# Mutating a minibinder against a RelE/ParE family toxin

The target is a bacterial type II toxin-antitoxin system RelE/ParE family toxin: MFTIELTQSAYRHLEAFKRFDRNQILDGIKAQLSYQPLEGTKNKKWLRQNPLADWELRIDPYRIFYDVDETQQIVRILAIGIKKRHKLIIENEEVTL

The starting design is a 90-residue minibinder: MSLEEILEKLTIFPIRDEDAPPNEAFHLVSLQGEGTFKVRLVEDEDDNITMTVRFFDGDDHVTAPVTPEQVNDPDLFHEAVAEAVARLLQ

Co-folded model of the target and the binder:
């Protein structure tokens, strides 16, 4: 079972969400990343040459970007955003990947 | 909400902050379906550790002394945080 750690940036990204959205995001992170965070699924996919992270978790409409340290058994959440009208928004700014 | 329910629904997320003072640690705490809390641990020069737990969205907080054993044992830490959250919710 993996420990789920937030970077300071991901913590700051959570501040942009209202309470309901924040609860949904954190509940989904716990539910889907505590086991087998490196197992690709329809909601967990490896990202090639993505500046945000190695992996993406989808909890529609949210997007959670994470790396995995298998040696320490840590999932590190690096960024948290939301898809609005096909655009990724982090901290109220469009992110172009 | 009973302490038992809090213990069952509580998740602690360590916050990695490489710029944080070495005597301080931060955690984000989720109580499933209920809310989010912030935890700050501060160790003073005499090795006394104080835990502050507050609502994510507000100023209300509780503080409690915690032992090194409580901080370093995940189960004891879980219990200590749950007890502080219970006090905050009263």
């Amino acid at each position: 079972m993996f420990t789920i750690e937030l970077t300071q940036s991901a913590y700051r990204h959570l501040e942009a969400f209202k309470r309901f959205d924040r609860n949904q995001i954190l509940d989904g992170i716990k539910a889907q990343l505590s086991y087998q965070p490196l197992e690709g699924t329809k909601n967990k996919k490896w990202l090639r040459q993505n500046p945000l992270a190695d992996w993406e978790l989808r909890i529609d409409p949210y997007r959670i970007f994470y790396d995995v340290d298998e040696t320490q058994q840590i999932v590190r959440i690096l960024a948290i955003g939301i898809k609005k009208r096909h655009k990724l928004i982090i901290e109220n700014e469009e992110v172009t990947l | 909400m009973s302490l038992e329910e809090i213990l069952e629904k509580l998740t602690i997320f360590p916050i990695r902050d490489e710029d944080a003072p070495p005597n301080e640690a931060f955690h984000l705490v989720s109580l499933q379906g209920e809310g989010t809390f912030k935890v700050r641990l501060v160790e003073d020069e005499d090795d006394n550790i104080t835990m502050t737990v507050r609502f994510f969205d507000g100023d209300d907080h509780v503080t409690a002394p915690v032992t090194p054993e409580q901080v370093n044992d995940p189960d004891l830490f879980h219990e200590a945080v749950a007890e502080a959250v219970a006090r905050l919710l009263q």

The site spans a target strand (Thr3 to Thr7), neighbouring Arg76, and helical residues from Gln8 to Lys30. The binder meets it with three strands and their loops.

All structures and effects here are computed by prediction, and none is measured. Each mutant is built on and compared with the current lead, initially the starting design. Mutations always name binder residues.

## 1. What does Leu28Met/Glu34Thr/Phe56Trp do?

Result: It is predicted to impair binding greatly. In the binder's second strand, Met28 reaches target Leu14 but loses target Tyr11. Loop residue Trp56 keeps the phenylalanine's partners, and Thr34 gives up only a marginal contact. These modest shifts hardly explain the loss.

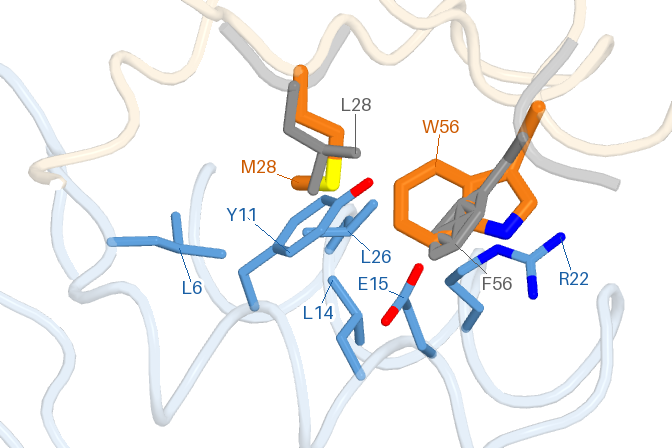
Leu28Met and Phe56Trp near target Tyr11, Leu14 and Arg22, with old side chains gray, new ones orange and target residues blue. These views use one predicted model apiece and draw its polar contacts as dashes; the discussion ignores those that don't recur across predictions.

## 2. How does Arg16Trp/Glu34Asp/Phe56Arg fare?

Result: It is expected to be a much weaker binder. Trp16 preserves the first strand's backbone hydrogen bonds to the target. Arg56 forms a salt bridge with target Glu15, but leaves target Tyr11 and brings positive charge near target Arg22, probably a poor trade.

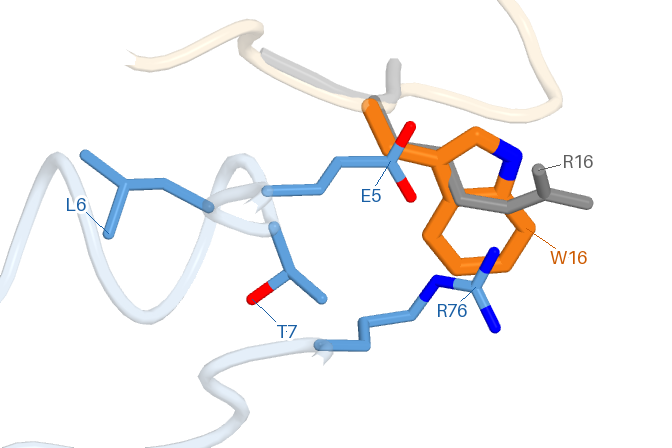
Arg16Trp beside target Glu5, Thr7 and Arg76.

## 3. What follows from Phe13Leu/Asp17Pro/Phe56Asn?

Result: The predicted effect is strongly negative. The smaller Leu13, in the first strand, no longer reaches target Leu26, and Asn56 loses target Tyr11 and Arg22. Next to Pro17, binder Arg16 loses its backbone bond to target Gln8.

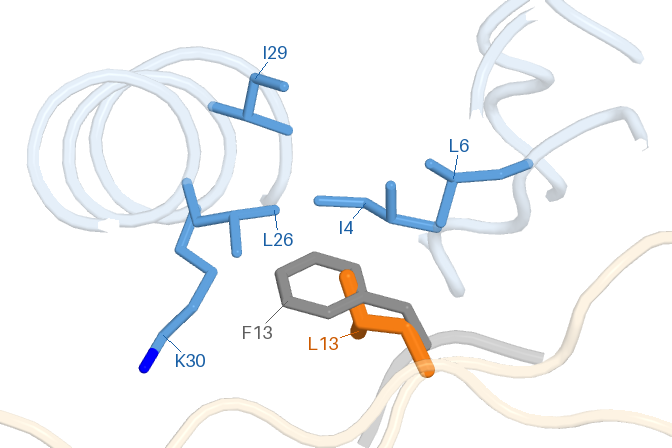
Phe13Leu beside target Ile4, Leu6 and Leu26.

## 4. How does Pro14Arg/Arg16Leu/Asp17Asn compare?

Result: It is predicted to weaken binding. Arg14 adds a salt bridge to target Glu5 and a backbone bond to target Ile4, while Leu16 removes a like charge near target Arg76. Those apparent gains may be outweighed by lost contacts with target Thr3 and between binder Leu28 and target Tyr11.

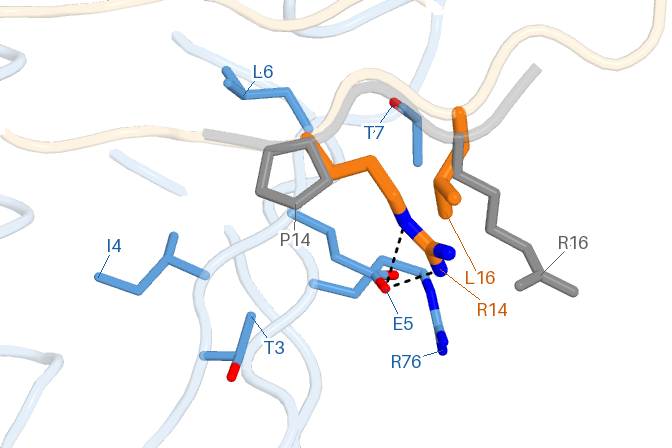
Arg16Leu and Pro14Arg near target Thr3, Glu5 and Arg76.

## 5. What happens with Arg16Tyr/Leu28Val/Phe56Tyr?

Result: A weaker binder is expected. Tyr16 retains only its backbone bonds, and the shorter Val28 loses target Leu26. New hydrogen bonds, including one from Tyr56 to target Glu15, apparently cannot replace that packing.

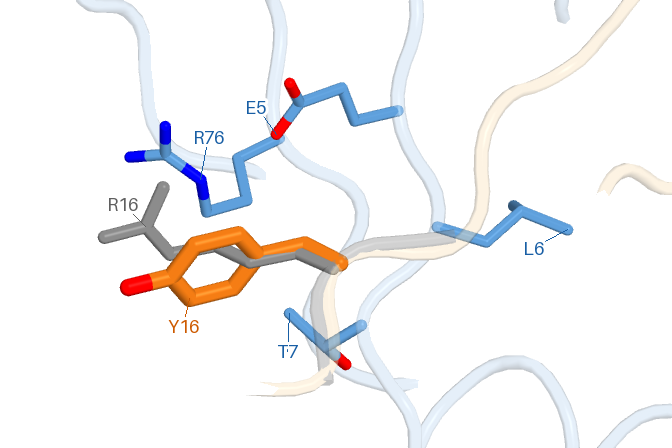
Arg16Tyr beside target Glu5 and Arg76.

## 6. What does Phe13Val/Phe56Gln change?

Result: Binding is predicted to weaken sharply. Val13 falls short of target Leu26. Gln56 hydrogen-bonds to target Arg22 but loses target Tyr11 and Glu15, suggesting that the two rings supplied useful surface contact.

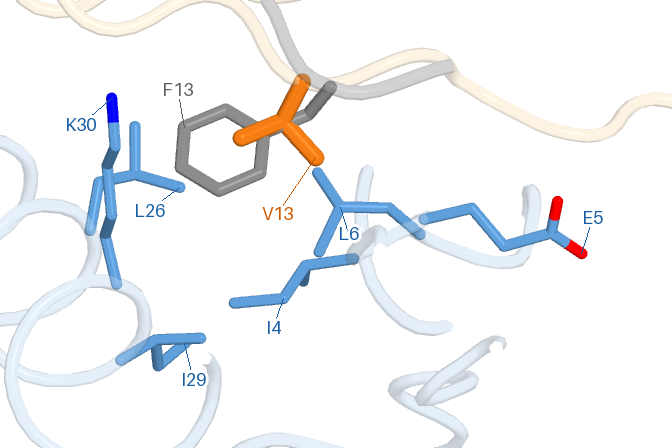
Phe13Val near target Ile4, Leu6 and Leu26.

## 7. What about Phe13Ala/Pro14Trp/Ile15Leu?

Result: The predicted effect is severely negative, and no reliable binding arrangement emerges. Three consecutive first-strand residues change together. Alanine probably leaves target Ile4, Leu6 and Leu26 uncovered, though the cause cannot be isolated.

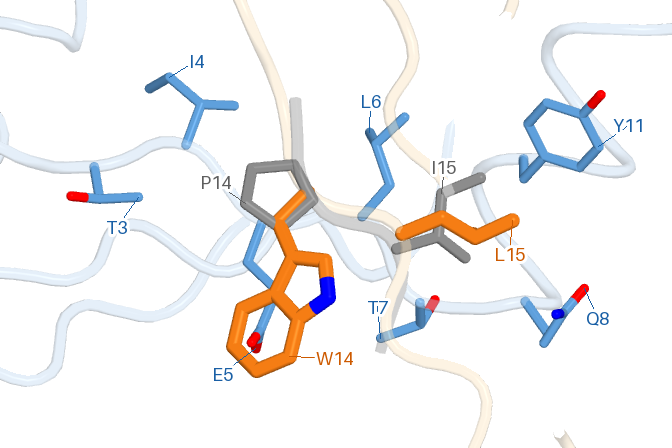
Pro14Trp and Ile15Leu near target Glu5, Leu6 and Tyr11.

## 8. How does Phe13Lys/Leu28Ile perform?

Result: It is expected to be a far weaker binder, with its placement uncertain. Both original residues touch target Leu6 and Leu26. Lysine would bring charge to this hydrophobic patch, and isoleucine's different branching may fit it poorly.

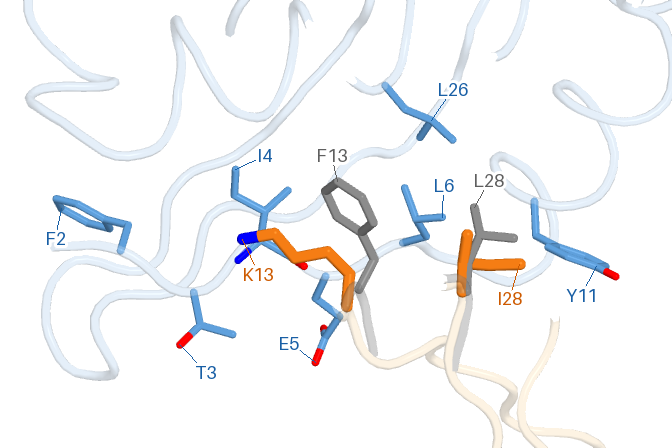
Phe13Lys and Leu28Ile, laid onto the lead's pose, near target Leu6 and Leu26.

## 9. What is the effect of Phe13Glu/Ser30Asp?

Result: It is predicted to impair binding severely, and the complex cannot be modelled with confidence. Both positions previously touch target Leu26. Acids plausibly suit that nonpolar surface badly, and target Asp27 could repel Asp30.

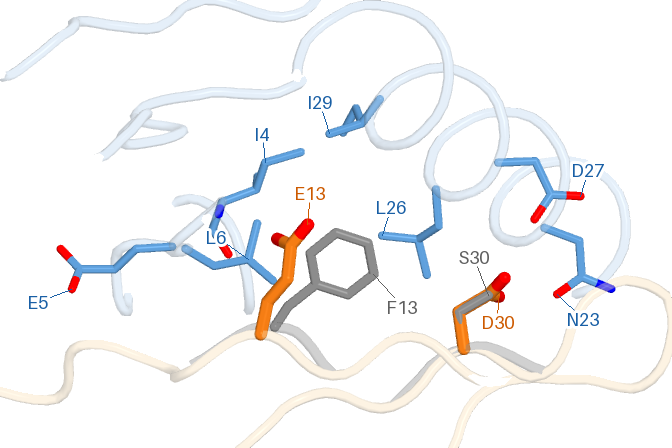
Phe13Glu and Ser30Asp, laid onto the lead's pose, near target Leu26 and Asp27.

## 10. Where does Ile15Asn/Phe56Tyr/Asp57Gln lead?

Result: Much weaker binding is predicted, without a dependable docking position. Asn15 replaces a hydrophobic partner of target Tyr11, and neutral Gln57 cannot make the loop's salt bridges to target Arg19 and Arg22. Either could contribute, as could Tyr56.

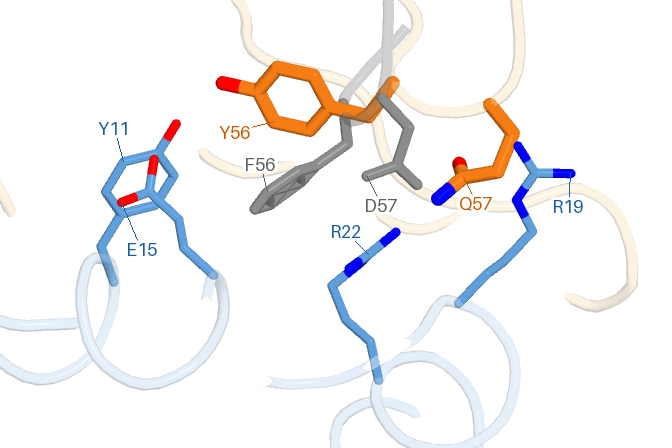
Phe56Tyr and Asp57Gln, laid onto the lead's pose, near target Glu15, Arg19 and Arg22.

## 11. How does Asp17Ser/Phe56Gln do?

Result: The predicted effect is negative. Ser17 only grazes target Gln8, which the aspartate rests against. Gln56 keeps target Tyr11 this time and hydrogen-bonds to target Arg22, but loses target Glu15. Both side chains seem to cover less surface.

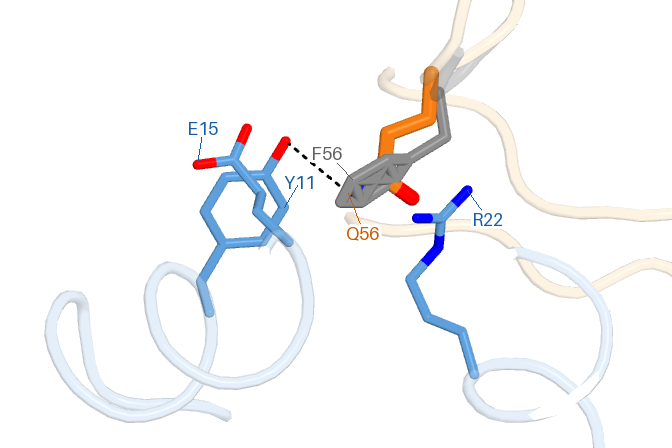
Phe56Gln beside target Tyr11, Glu15 and Arg22.

## 12. What comes of Ile15Lys/Leu28Trp/Gln32Asn?

Result: It is predicted to weaken binding greatly, leaving the binder's position unresolved. Ile15 and Leu28 both lie against target Tyr11, where a charge or a bulky ring may be hard to accommodate. Loop residue Gln32 has little contact to lose.

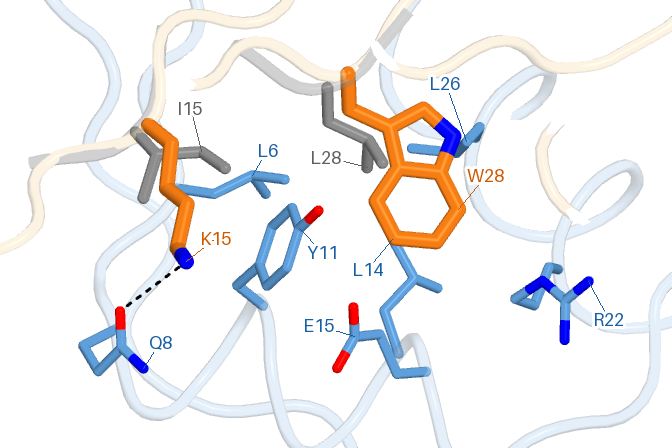
Leu28Trp and Ile15Lys near target Leu6, Tyr11 and Leu26.

## 13. What does Thr11Glu/Ser30Met bring?

Result: A much weaker binder is expected. Glu11 turns a hydrogen bond with target Lys30 into a salt bridge, and Met30 adds contact with target Asp27. Binder Thr36 loses its hydrogen bond to target Asn23, but the contacts do not account for so large a drop.

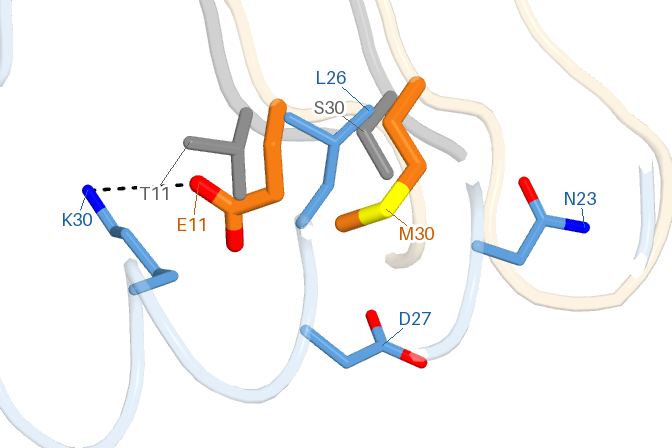
Ser30Met and Thr11Glu near target Leu26, Asp27 and Lys30.

## 14. How does Phe13Tyr/Ser30Lys/Lys38Arg fare?

Result: It is predicted to impair binding. Tyr13 keeps the ring's three hydrophobic partners, and Lys30 pairs with target Asp27. However, third-strand Arg38 loosens contact with target Tyr11, and binder Thr36 again loses its bond to target Asn23. Burying the tyrosine hydroxyl may also cost something.

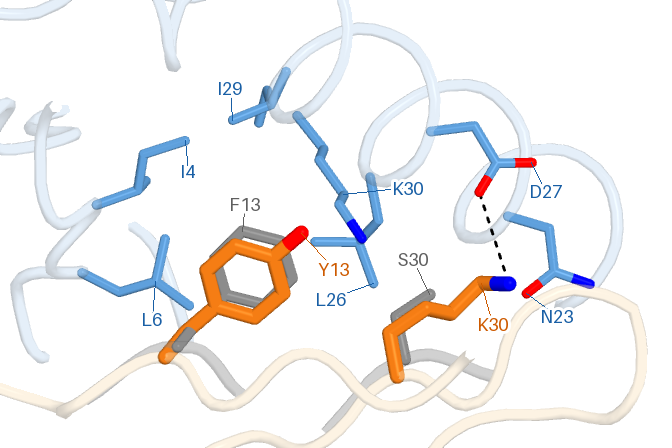
Phe13Tyr and Ser30Lys near target Ile4, Leu26 and Asp27.

## 15. What happens with Glu8Ala/His27Phe?

Result: The predicted effect is about neutral, so the lead stays. Neither position, in the binder's first helix and second strand respectively, touches the target consistently before or after.

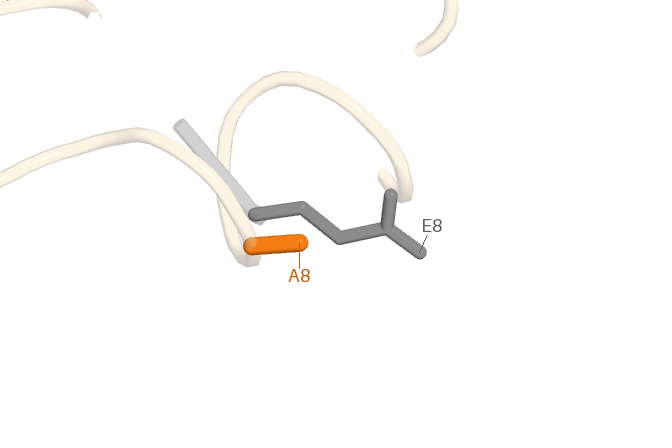
Glu8Ala, with no target residue close enough to draw.

## 16. What does Ile15Val/Asp17Leu/Phe77Leu do?

Result: It is predicted to improve binding and becomes the current lead. Val15, still hydrophobic and suited to a strand, touches target Leu6 as well as Tyr11. Leu17 offers target Gln8 a nonpolar partner, while Leu77 lies outside the interface.

Binder Glu18 gains a backbone hydrogen bond to target Gln8, and binder Phe26 now meets target Tyr11. The strand may sit more snugly, though no single mutation can be credited.

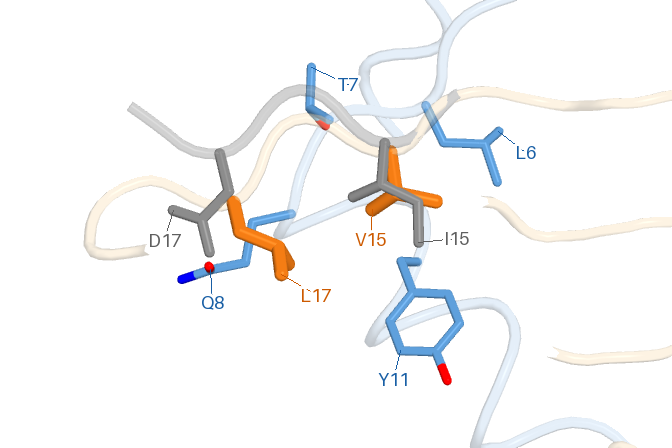
Ile15Val and Asp17Leu beside target Leu6, Gln8 and Tyr11.

## 17. How does Arg16Gln/Ser30Tyr/Gly33Lys compare?

Result: Predicted binding is essentially unchanged, and these mutations are not kept. Gln16 replaces the current lead's salt bridge to target Glu5 with a hydrogen bond. Tyr30 hydrogen-bonds to target Asn23 and Asp27, but binder residues 33 and 36 lose their bonds to that same pair. Gains and losses may cancel.

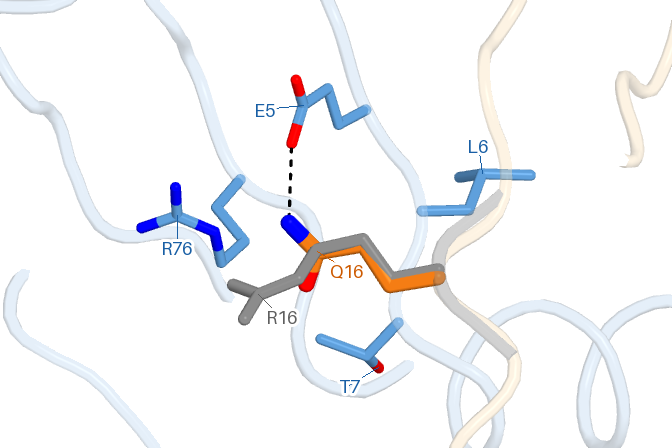
Arg16Gln beside target Glu5 and Arg76.

## 18. What follows from Gly35Gln/Thr36Gln?

Result: It is predicted to strengthen binding and becomes the current lead. In the third strand, Gln35 reaches target Arg19, which glycine does not. Gln36 keeps the hydrogen bond to target Asn23, adds one to target Arg22 and touches target Leu26. Binder Glu34 also gains a backbone bond to target Asn23. Long, neutral polar side chains appear to suit this arginine-bearing helix.

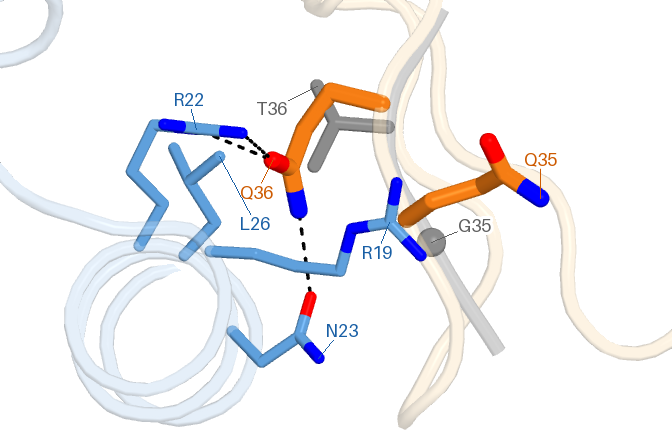
Thr36Gln and Gly35Gln beside target Arg19, Arg22, Asn23 and Leu26.

## The final design

Mutant 18 is the best overall, carrying Ile15Val/Asp17Leu/Gly35Gln/Thr36Gln/Phe77Leu. Its interface is confidently modelled, and it is expected to be a much stronger binder than the starting design.

Its sequence is: MSLEEILEKLTIFPVRLEDAPPNEAFHLVSLQGEQQFKVRLVEDEDDNITMTVRFFDGDDHVTAPVTPEQVNDPDLLHEAVAEAVARLLQ

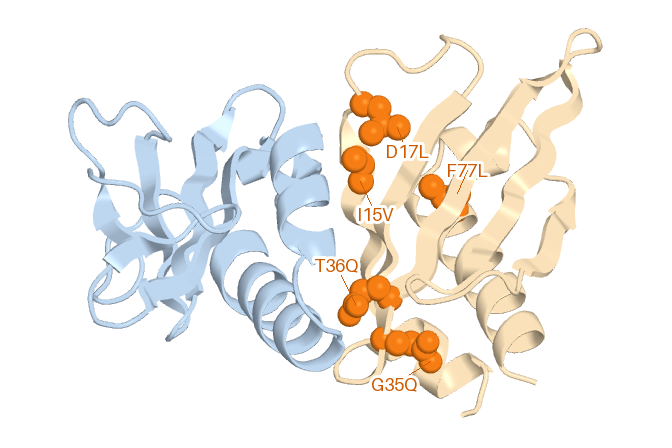
The final complex, with the target pale blue, the binder pale orange and side chains that differ from the start as orange spheres.

## What this target wants

The predictions favor a binder strand whose residues 14 and 16 hydrogen-bond through their backbones to target Leu6 and Gln8. Beside it, hydrophobic Phe13, Val15 and Leu28 of the binder cover target Ile4, Leu6, Tyr11 and Leu26, with binder Leu17 against target Gln8.

Along the target's helical face, they favor binder Phe56 against Tyr11, Glu15 and Arg22, an acid at binder position 57 for Arg19 and Arg22, and glutamines at binder positions 35 and 36.

They argue against charges on the hydrophobic patch and against trading packing for extra salt bridges or hydrogen bonds. Every mutant replacing binder Phe13, Leu28 or Phe56 is predicted to bind more weakly, even with similar side chains. Because mutations always come in groups, these preferences for individual positions remain inferences.